Holding a protein by its loops is a problem of mixed chemistry when those loops carry tyrosines and aliphatic side chains among amides, a serine and an aspartate. A binder has to cover the nonpolar surface without stranding polar groups away from water. Here the target is a BspA-like surface antigen from Brachyspira, and the binder is a nanobody.

Target sequence: MLYAIKEINIPNSVNTIGAYAFQSCLNLEKIIFGDNLETIGDGAFIYCQSLKELTIPSSLKSIGNNAFDSASSLTTVTYLGKTPDDITTKGSGIFDNCTSLTTLIVPNATNPNDEKWKTFLGGKFTIVKQQ

Starting nanobody: QVQLQESGGGLVQAGGSLRLSCAASGRTSSIKENGWFRQAPGKEREFVAAIIIKFDYPNYADSVKGRFTISRDNAKNTVYLQMNSLKPEDTAVYYCAAFTMNPGGKIDLYWGQGTQVTVSS

Predicted starting complex, target first:
Amino acid sequence: MLYAIKEINIPNSVNTIGAYAFQSCLNLEKIIFGDNLETIGDGAFIYCQSLKELTIPSSLKSIGNNAFDSASSLTTVTYLGKTPDDITTKGSGIFDNCTSLTTLIVPNATNPNDEKWKTFLGGKFTIVKQQ
Amino acid sequence: QVQLQESGGGLVQAGGSLRLSCAASGRTSSIKENGWFRQAPGKEREFVAAIIIKFDYPNYADSVKGRFTISRDNAKNTVYLQMNSLKPEDTAVYYCAAFTMNPGGKIDLYWGQGTQVTVSS
Repeated sequence: MLYAIKEINIPNSVNTIGAYAFQSCLNLEKIIFGDNLETIGDGAFIYCQSLKELTIPSSLKSIGNNAFDSASSLTTVTYLGKTPDDITTKGSGIFDNCTSLTTLIVPNATNPNDEKWKTFLGGKFTIVKQQ
Repeated sequence: QVQLQESGGGLVQAGGSLRLSCAASGRTSSIKENGWFRQAPGKEREFVAAIIIKFDYPNYADSVKGRFTISRDNAKNTVYLQMNSLKPEDTAVYYCAAFTMNPGGKIDLYWGQGTQVTVSS
């Protein structure tokens, strides 16, 4: 029963998380993505209201519409890529209704002061830092 | 805040069809997603199907893909489950579910009382 799951570990063999794959996992607190993830589909984590933190791997190429819509407990996104433009295909509304989201951590950024980080993936990041 | 009432259950022979309905009342505008779950005797309640209202997007458990269809009449605040090619292993109490957004932004889960589906061989 997916709505009761608290933690998901995505193996390194997974390249794609399908559209709405984890919709309404209301108790999901932690996601660990594998190193080879390339695609997160539309609404894949919509209504994951208990998700607190998110680490996006450098391998990610595509992220769909509303992928993390209503992750209302999400405070911090860590992105392991180098520039705000490395994800070439991105939908709209990815962080819609993420009312607690303030912080982007970009440990591998070539320019952590790039102003584009503040709106990375359509987010509103008031704190952008490398660590 | 939201009340759900299922109907349409019953006894049907294997290979047959049933259509379940779930009417919502109360704060129906707060509903963001509808679902169907089922519970067979001695088993835990399991996911069957869900539909995200904003995107009219259905999702199904693997065991029912191609046989069951979830749909919604937004004007009537009613969600349906069309069940075709029924098998004895589909025998269960079927529960309607509503995922509702409270004024504080928290999503709560509401259940109907269930409707029995019995598939005889």

All structures and binding effects are computed, not measured. Numbering is sequential along each chain rather than by an antibody scheme. Each round mutates the best design so far and is judged against it.

## Round 1

In E33→A/A50→V, the original CDR1 glutamate hydrogen-bonds to target Q23 and S24, and the CDR2 alanine grazes Q23. The variant is predicted to keep about the same affinity and is not retained. A33 hardly reaches S24, but V50 meets Q23, and binder I52 gains target I46 and Y47. Added packing may offset the lost hydrogen bonds.

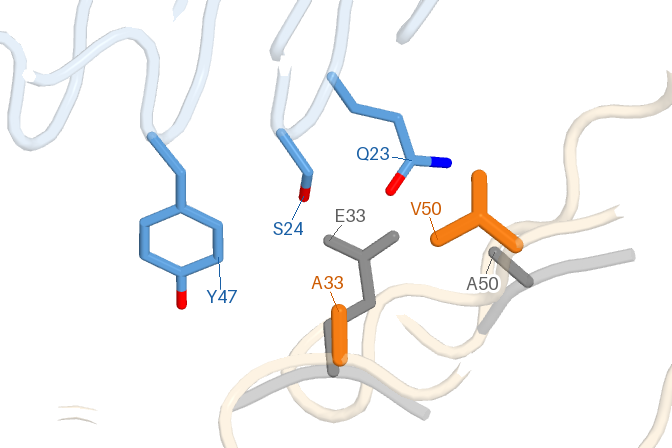
E33→A/A50→V near target Q23, S24 and Y47, with old side chains gray, new ones orange and target residues blue. Throughout, dashed lines are the polar contacts of just the one model drawn; only those that persist from model to model count as bonds in the text.

## Round 2

Y57→V/I107→T replaces a CDR2 tyrosine resting on target Y20 and a CDR3 isoleucine that contacts target L26 and Y47 and hydrogen-bonds through its backbone to Q49. The pair likely makes a far looser binder. No reliable bound structure emerges, so lost nonpolar surface is only a possible cause.

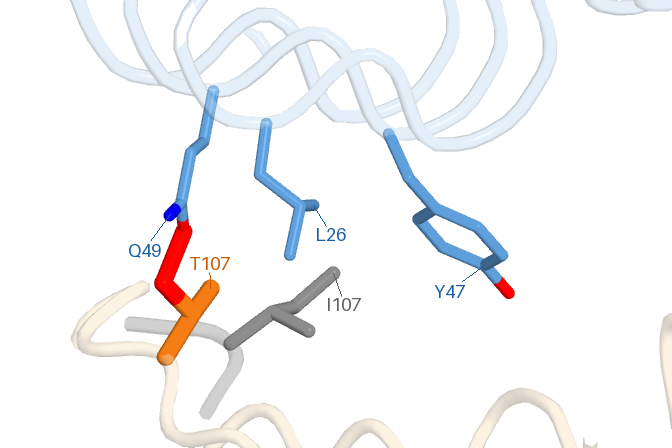
I107→T beside target L26, Y47 and Q49.

## Round 3

K32→P/F55→G alters a CDR1 lysine lying against target Y47 and a CDR2 phenylalanine touching target Y20, I46 and N66. The binding prediction is a large loss, with no dependable placement on the target. Glycine removes the ring, and either mutation could disturb its loop.

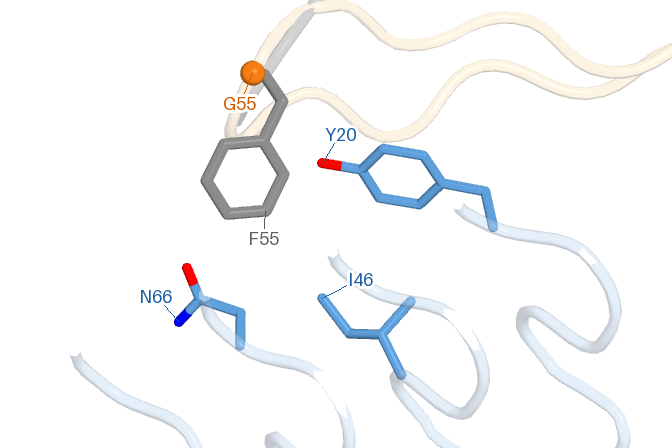
F55→G beside target Y20, I46 and N66.

## Round 4

F55→Y/F99→N changes that same ring and a CDR3 phenylalanine covering target S24 and L26. After these mutations, the computed affinity is lower. Y55 keeps target Y20 and hydrogen-bonds to N66 but leaves I46. N99 hydrogen-bonds to S24 and leaves L26, while it and binder E33 and F37 pick up target M1. The new bonds apparently do not repay the lost hydrophobic packing.

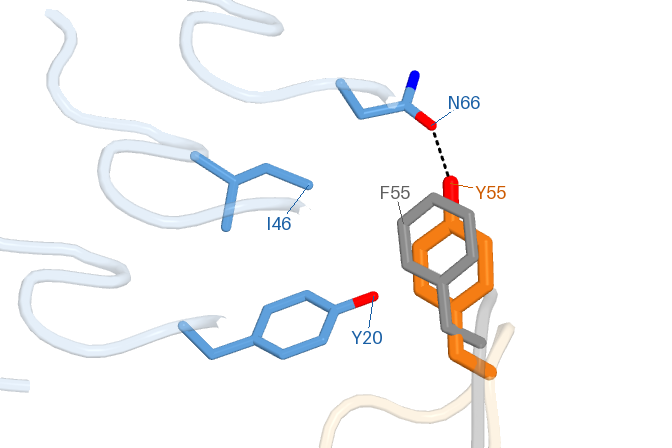
F55→Y beside target Y20, I46 and N66.

## Round 5

F55→S/N59→V replaces the ring over target Y20, I46 and N66, plus a CDR2 asparagine skimming Y20 and Q23. Were the binder to adopt both, the expected result would be weaker binding. S55 hydrogen-bonds to Y20 and V59 rests on Q23, but serine is probably too small to cover I46.

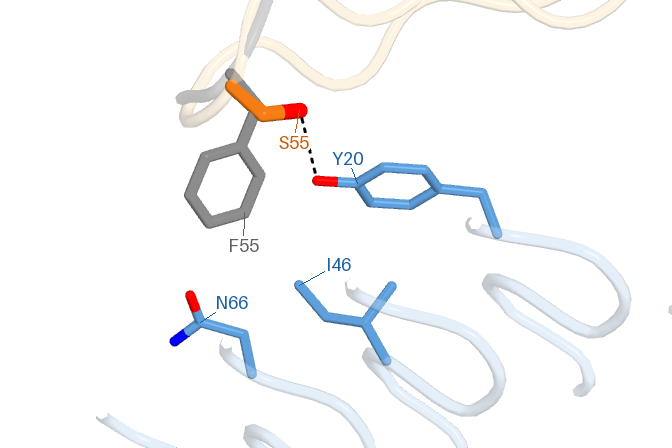
F55→S beside target Y20, I46 and N66.

## Round 6

K32→W/F99→W enlarges the side chains touching target Y47 and target S24 and L26, respectively. In the model, this mutant looks like a large step backward. Its position on the target is uncertain; one or both indoles may be too bulky.

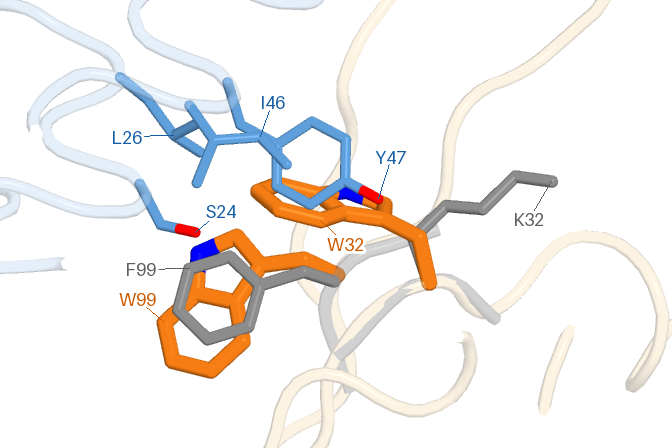
K32→W/F99→W, overlaid on the earlier design's pose, with target S24, L26, I46 and Y47.

## Round 7

F55→G/L109→F removes the ring on target Y20, I46 and N66 and replaces a CDR3 leucine touching target Y3. The variant is predicted to lose much of its affinity. No trustworthy complex results, as in round 3, which casts suspicion on the shared glycine without isolating it.

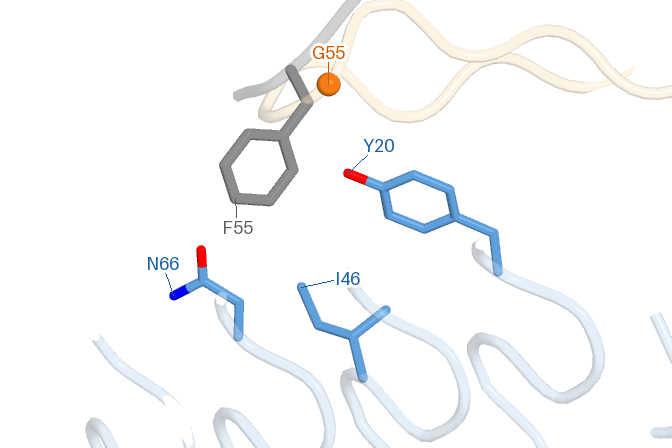
F55→G with target Y20, I46 and N66.

## Round 8

F55→M/L109→W revisits the residues facing target Y20, I46, N66 and Y3. It likely loosens binding greatly, and the bound geometry is unresolved. Flexible methionine may substitute poorly for a flat ring, or tryptophan may crowd its neighbors.

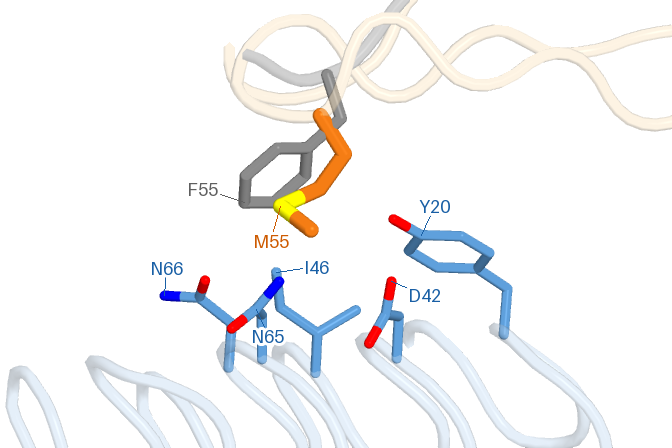
F55→M among target Y20, D42, I46, N65 and N66.

## Round 9

Y57→F/I107→R changes the tyrosine on target Y20 and the isoleucine at target L26, Y47 and Q49. The computed verdict is a large loss of binding, without a credible complex. Placing a charge against L26 and Y47 seems a likelier cause than deleting a hydroxyl, although neither is tested alone.

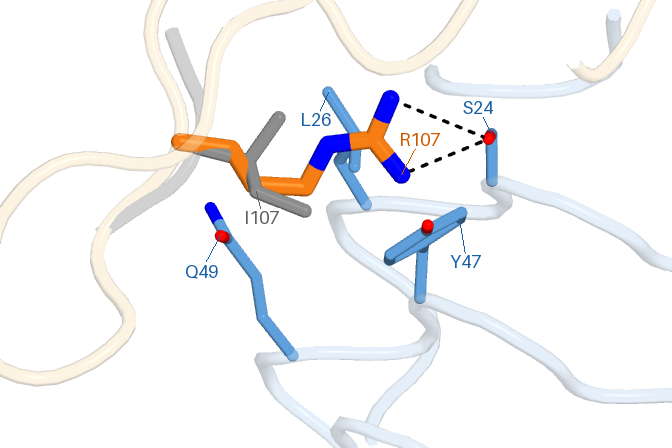
I107→R among target S24, L26, Y47 and Q49.

## Round 10

F99→Y/L109→R modifies the ring on target S24 and L26 and the leucine on target Y3. Afterward, the predicted affinity is higher, and both mutations carry forward. Each residue keeps its partners, so the contacts do not explain the gain. More polar tips may suit partly exposed positions.

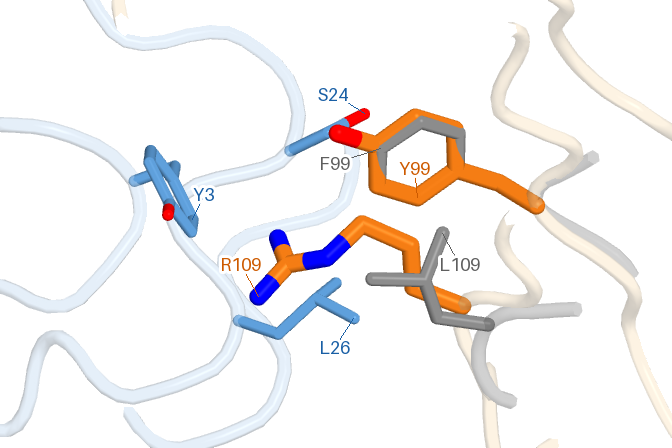
F99→Y/L109→R beside target Y3, S24 and L26.

## Round 11

E33→R/R109→I replaces the glutamate bonded to target Q23 and S24 and the new arginine on target Y3. Taking on this pair would be expected to weaken binding severely. The contacts cannot be assigned reliably. Since alanine is tolerated at 33 in round 1, arginine's bulk or charge there, or the removal of R109, may matter more than the glutamate's hydrogen bonds.

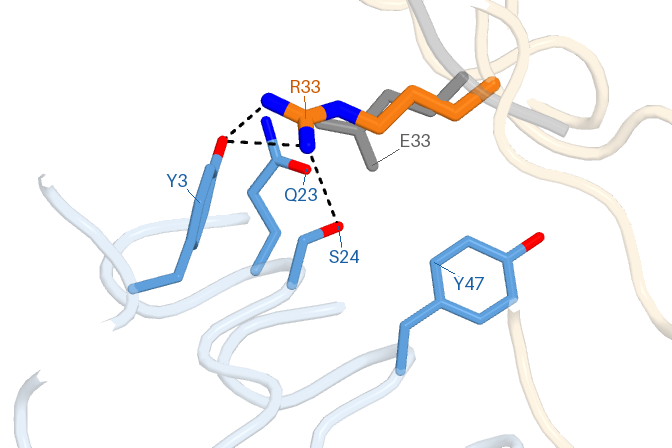
E33→R among target Y3, Q23, S24 and Y47.

## Round 12

I52→W/K106→H involves a CDR2 isoleucine now nestled among target Y20, Q23 and I46, and a CDR3 lysine brushing target Q49. The modelled mutant looks like a major setback and has no well-defined binding mode. Tryptophan plausibly overfills the space around position 52.

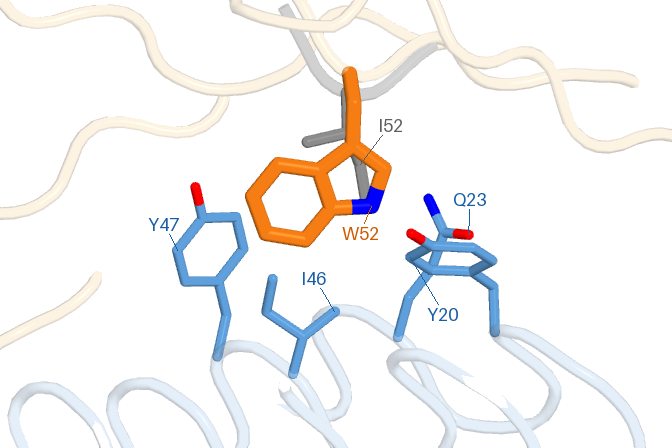
I52→W, overlaid on the earlier design's pose, with target Y20, Q23, I46 and Y47.

## Round 13

K54→R/Y57→H exchanges two CDR2 residues. The lysine, initially salt-bridged to target D69, now scarcely reaches it, and the tyrosine lies on target Y20. The variant is predicted to gain affinity and becomes the best design so far. R54 restores the salt bridge while H57 keeps Y20. Guanidinium pairs well with a carboxylate, which may explain the gain, though histidine could contribute.

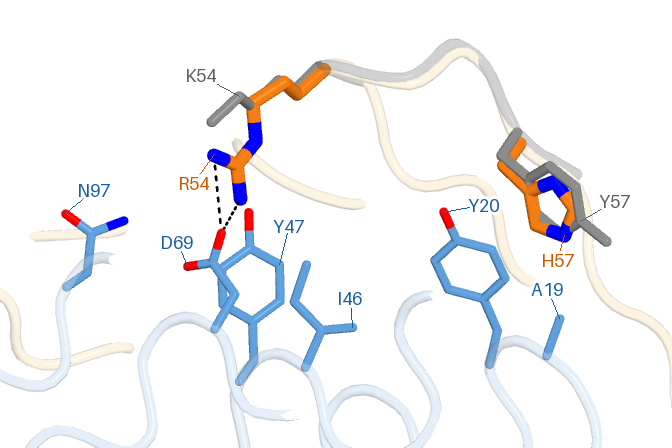
K54→R/Y57→H among target A19, Y20, I46, Y47, D69 and N97.

## Round 14

M101→Q/I107→L changes a CDR3 methionine with no lasting target contact and the isoleucine at target L26, Y47 and Q49. The binder is likely neither tighter nor looser, and the pair is set aside. L107 preserves the packing and backbone hydrogen bond, suggesting that either isomer fits. Binder K106 gains target Q49 as binder K32 loses target Y47.

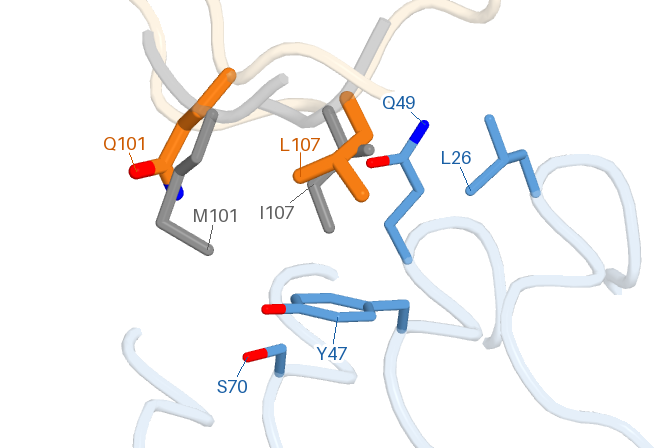
M101→Q/I107→L with target L26, Y47, Q49 and S70.

## Round 15

F55→Y/K106→Y alters the ring on target Y20, I46 and N66 and the lysine near target Q49. The prediction is a large drop in binding. Y55 keeps I46 and hydrogen-bonds to N66 but leaves Y20, and binder R54 loses its bridge to target D69. Y106 only skims target Q49, S72 and S73. Accommodating the hydroxyl at 55 may shift the ring, as it also loses a partner in round 4.

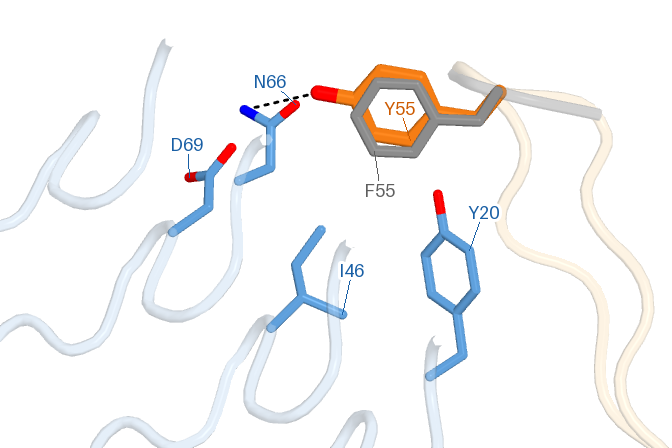
F55→Y among target Y20, I46, N66 and D69.

## Round 16

Y99→L/I107→L replaces the tyrosine on target S24 and L26 and the isoleucine at target L26, Y47 and Q49. With both leucines, the computed affinity is higher, and they are kept. Both contact L26 and Y47, and L107 adds packing against Q49 to its backbone bond. Binder R109 leaves target Y3 and hydrogen-bonds to the S24 backbone. Given the neutral round 14, the gain probably reflects L99 or the two leucines fitting together.

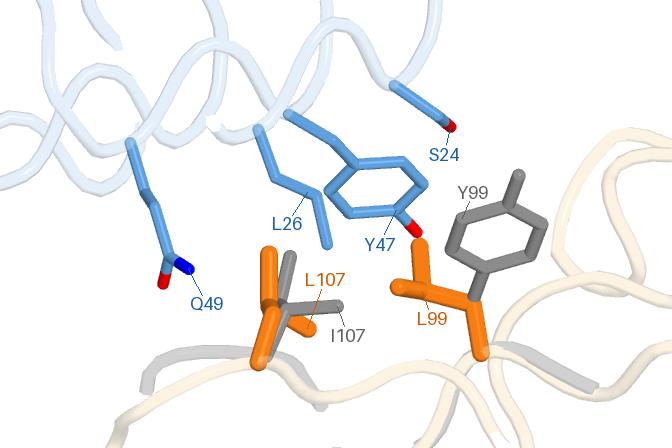
Y99→L/I107→L beside target S24, L26, Y47 and Q49.

## Round 17

L107→V/R109→Y shortens the leucine on target L26, Y47 and Q49 and replaces the arginine that touches target L26 and bonds to the S24 backbone. By prediction, this mutant looks much worse and is dropped. V107 keeps its other contacts but loses Y47, while Y109 keeps L26 without the hydrogen bond. Either loss could be responsible.

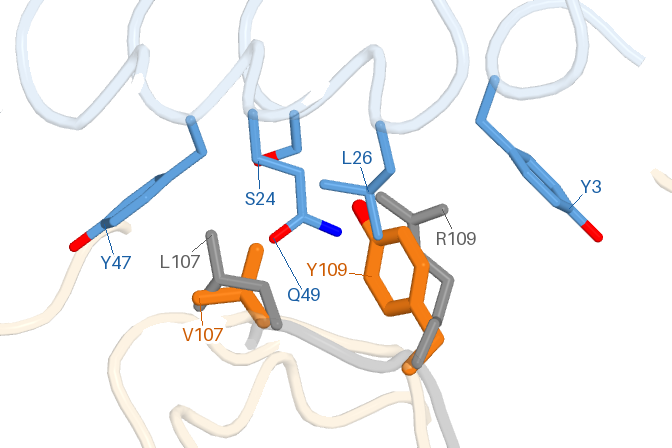
L107→V/R109→Y among target Y3, S24, L26, Y47 and Q49.

## The resulting design

The best design overall carries K54→R/Y57→H/F99→L/I107→L/L109→R. It is predicted to bind far better than the starting nanobody, through a confidently modelled interface.

Final sequence: QVQLQESGGGLVQAGGSLRLSCAASGRTSSIKENGWFRQAPGKEREFVAAIIIRFDHPNYADSVKGRFTISRDNAKNTVYLQMNSLKPEDTAVYYCAALTMNPGGKLDRYWGQGTQVTVSS

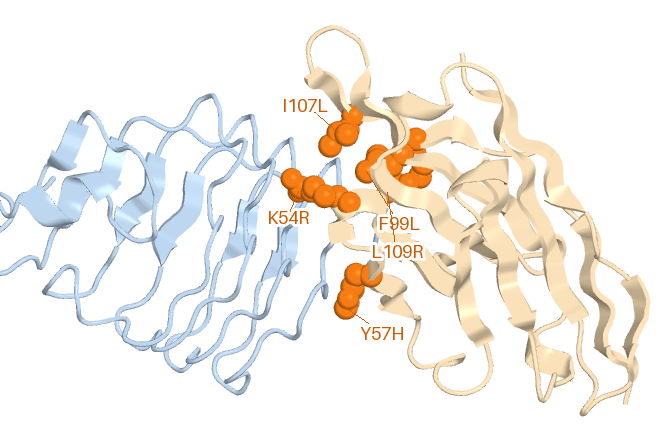
The whole final complex, with the target pale blue, the binder pale orange and side chains that differ from the start as orange spheres.

The predictions favor closely fitted cover for two nonpolar patches. In CDR2, aliphatic I52, aromatic F55 and the H57 ring together cover target Y20 and I46. In CDR3, leucines at 99 and 107 cover target L26 and Y47. Binder K32 also leans on Y47, while framework F37 and W111 meet target Y3, and framework F47 meets target M1.

Around these patches, the models favor arginine at 54 for target D69 and at 109 for the target S24 backbone. Further hydrogen bonds join binder E33 to target Q23 and S24, binder N59 to target Q23 and the Y20 backbone, and the backbone at 107 to target Q49.

Because mutations come in pairs, individual blame remains an inference. Still, the predictions argue against replacing F55, placing tryptophan at 32, 52 or 99, shortening or charging residue 107, putting an aromatic residue at 109, or trading hydrophobic packing for an extra hydrogen bond.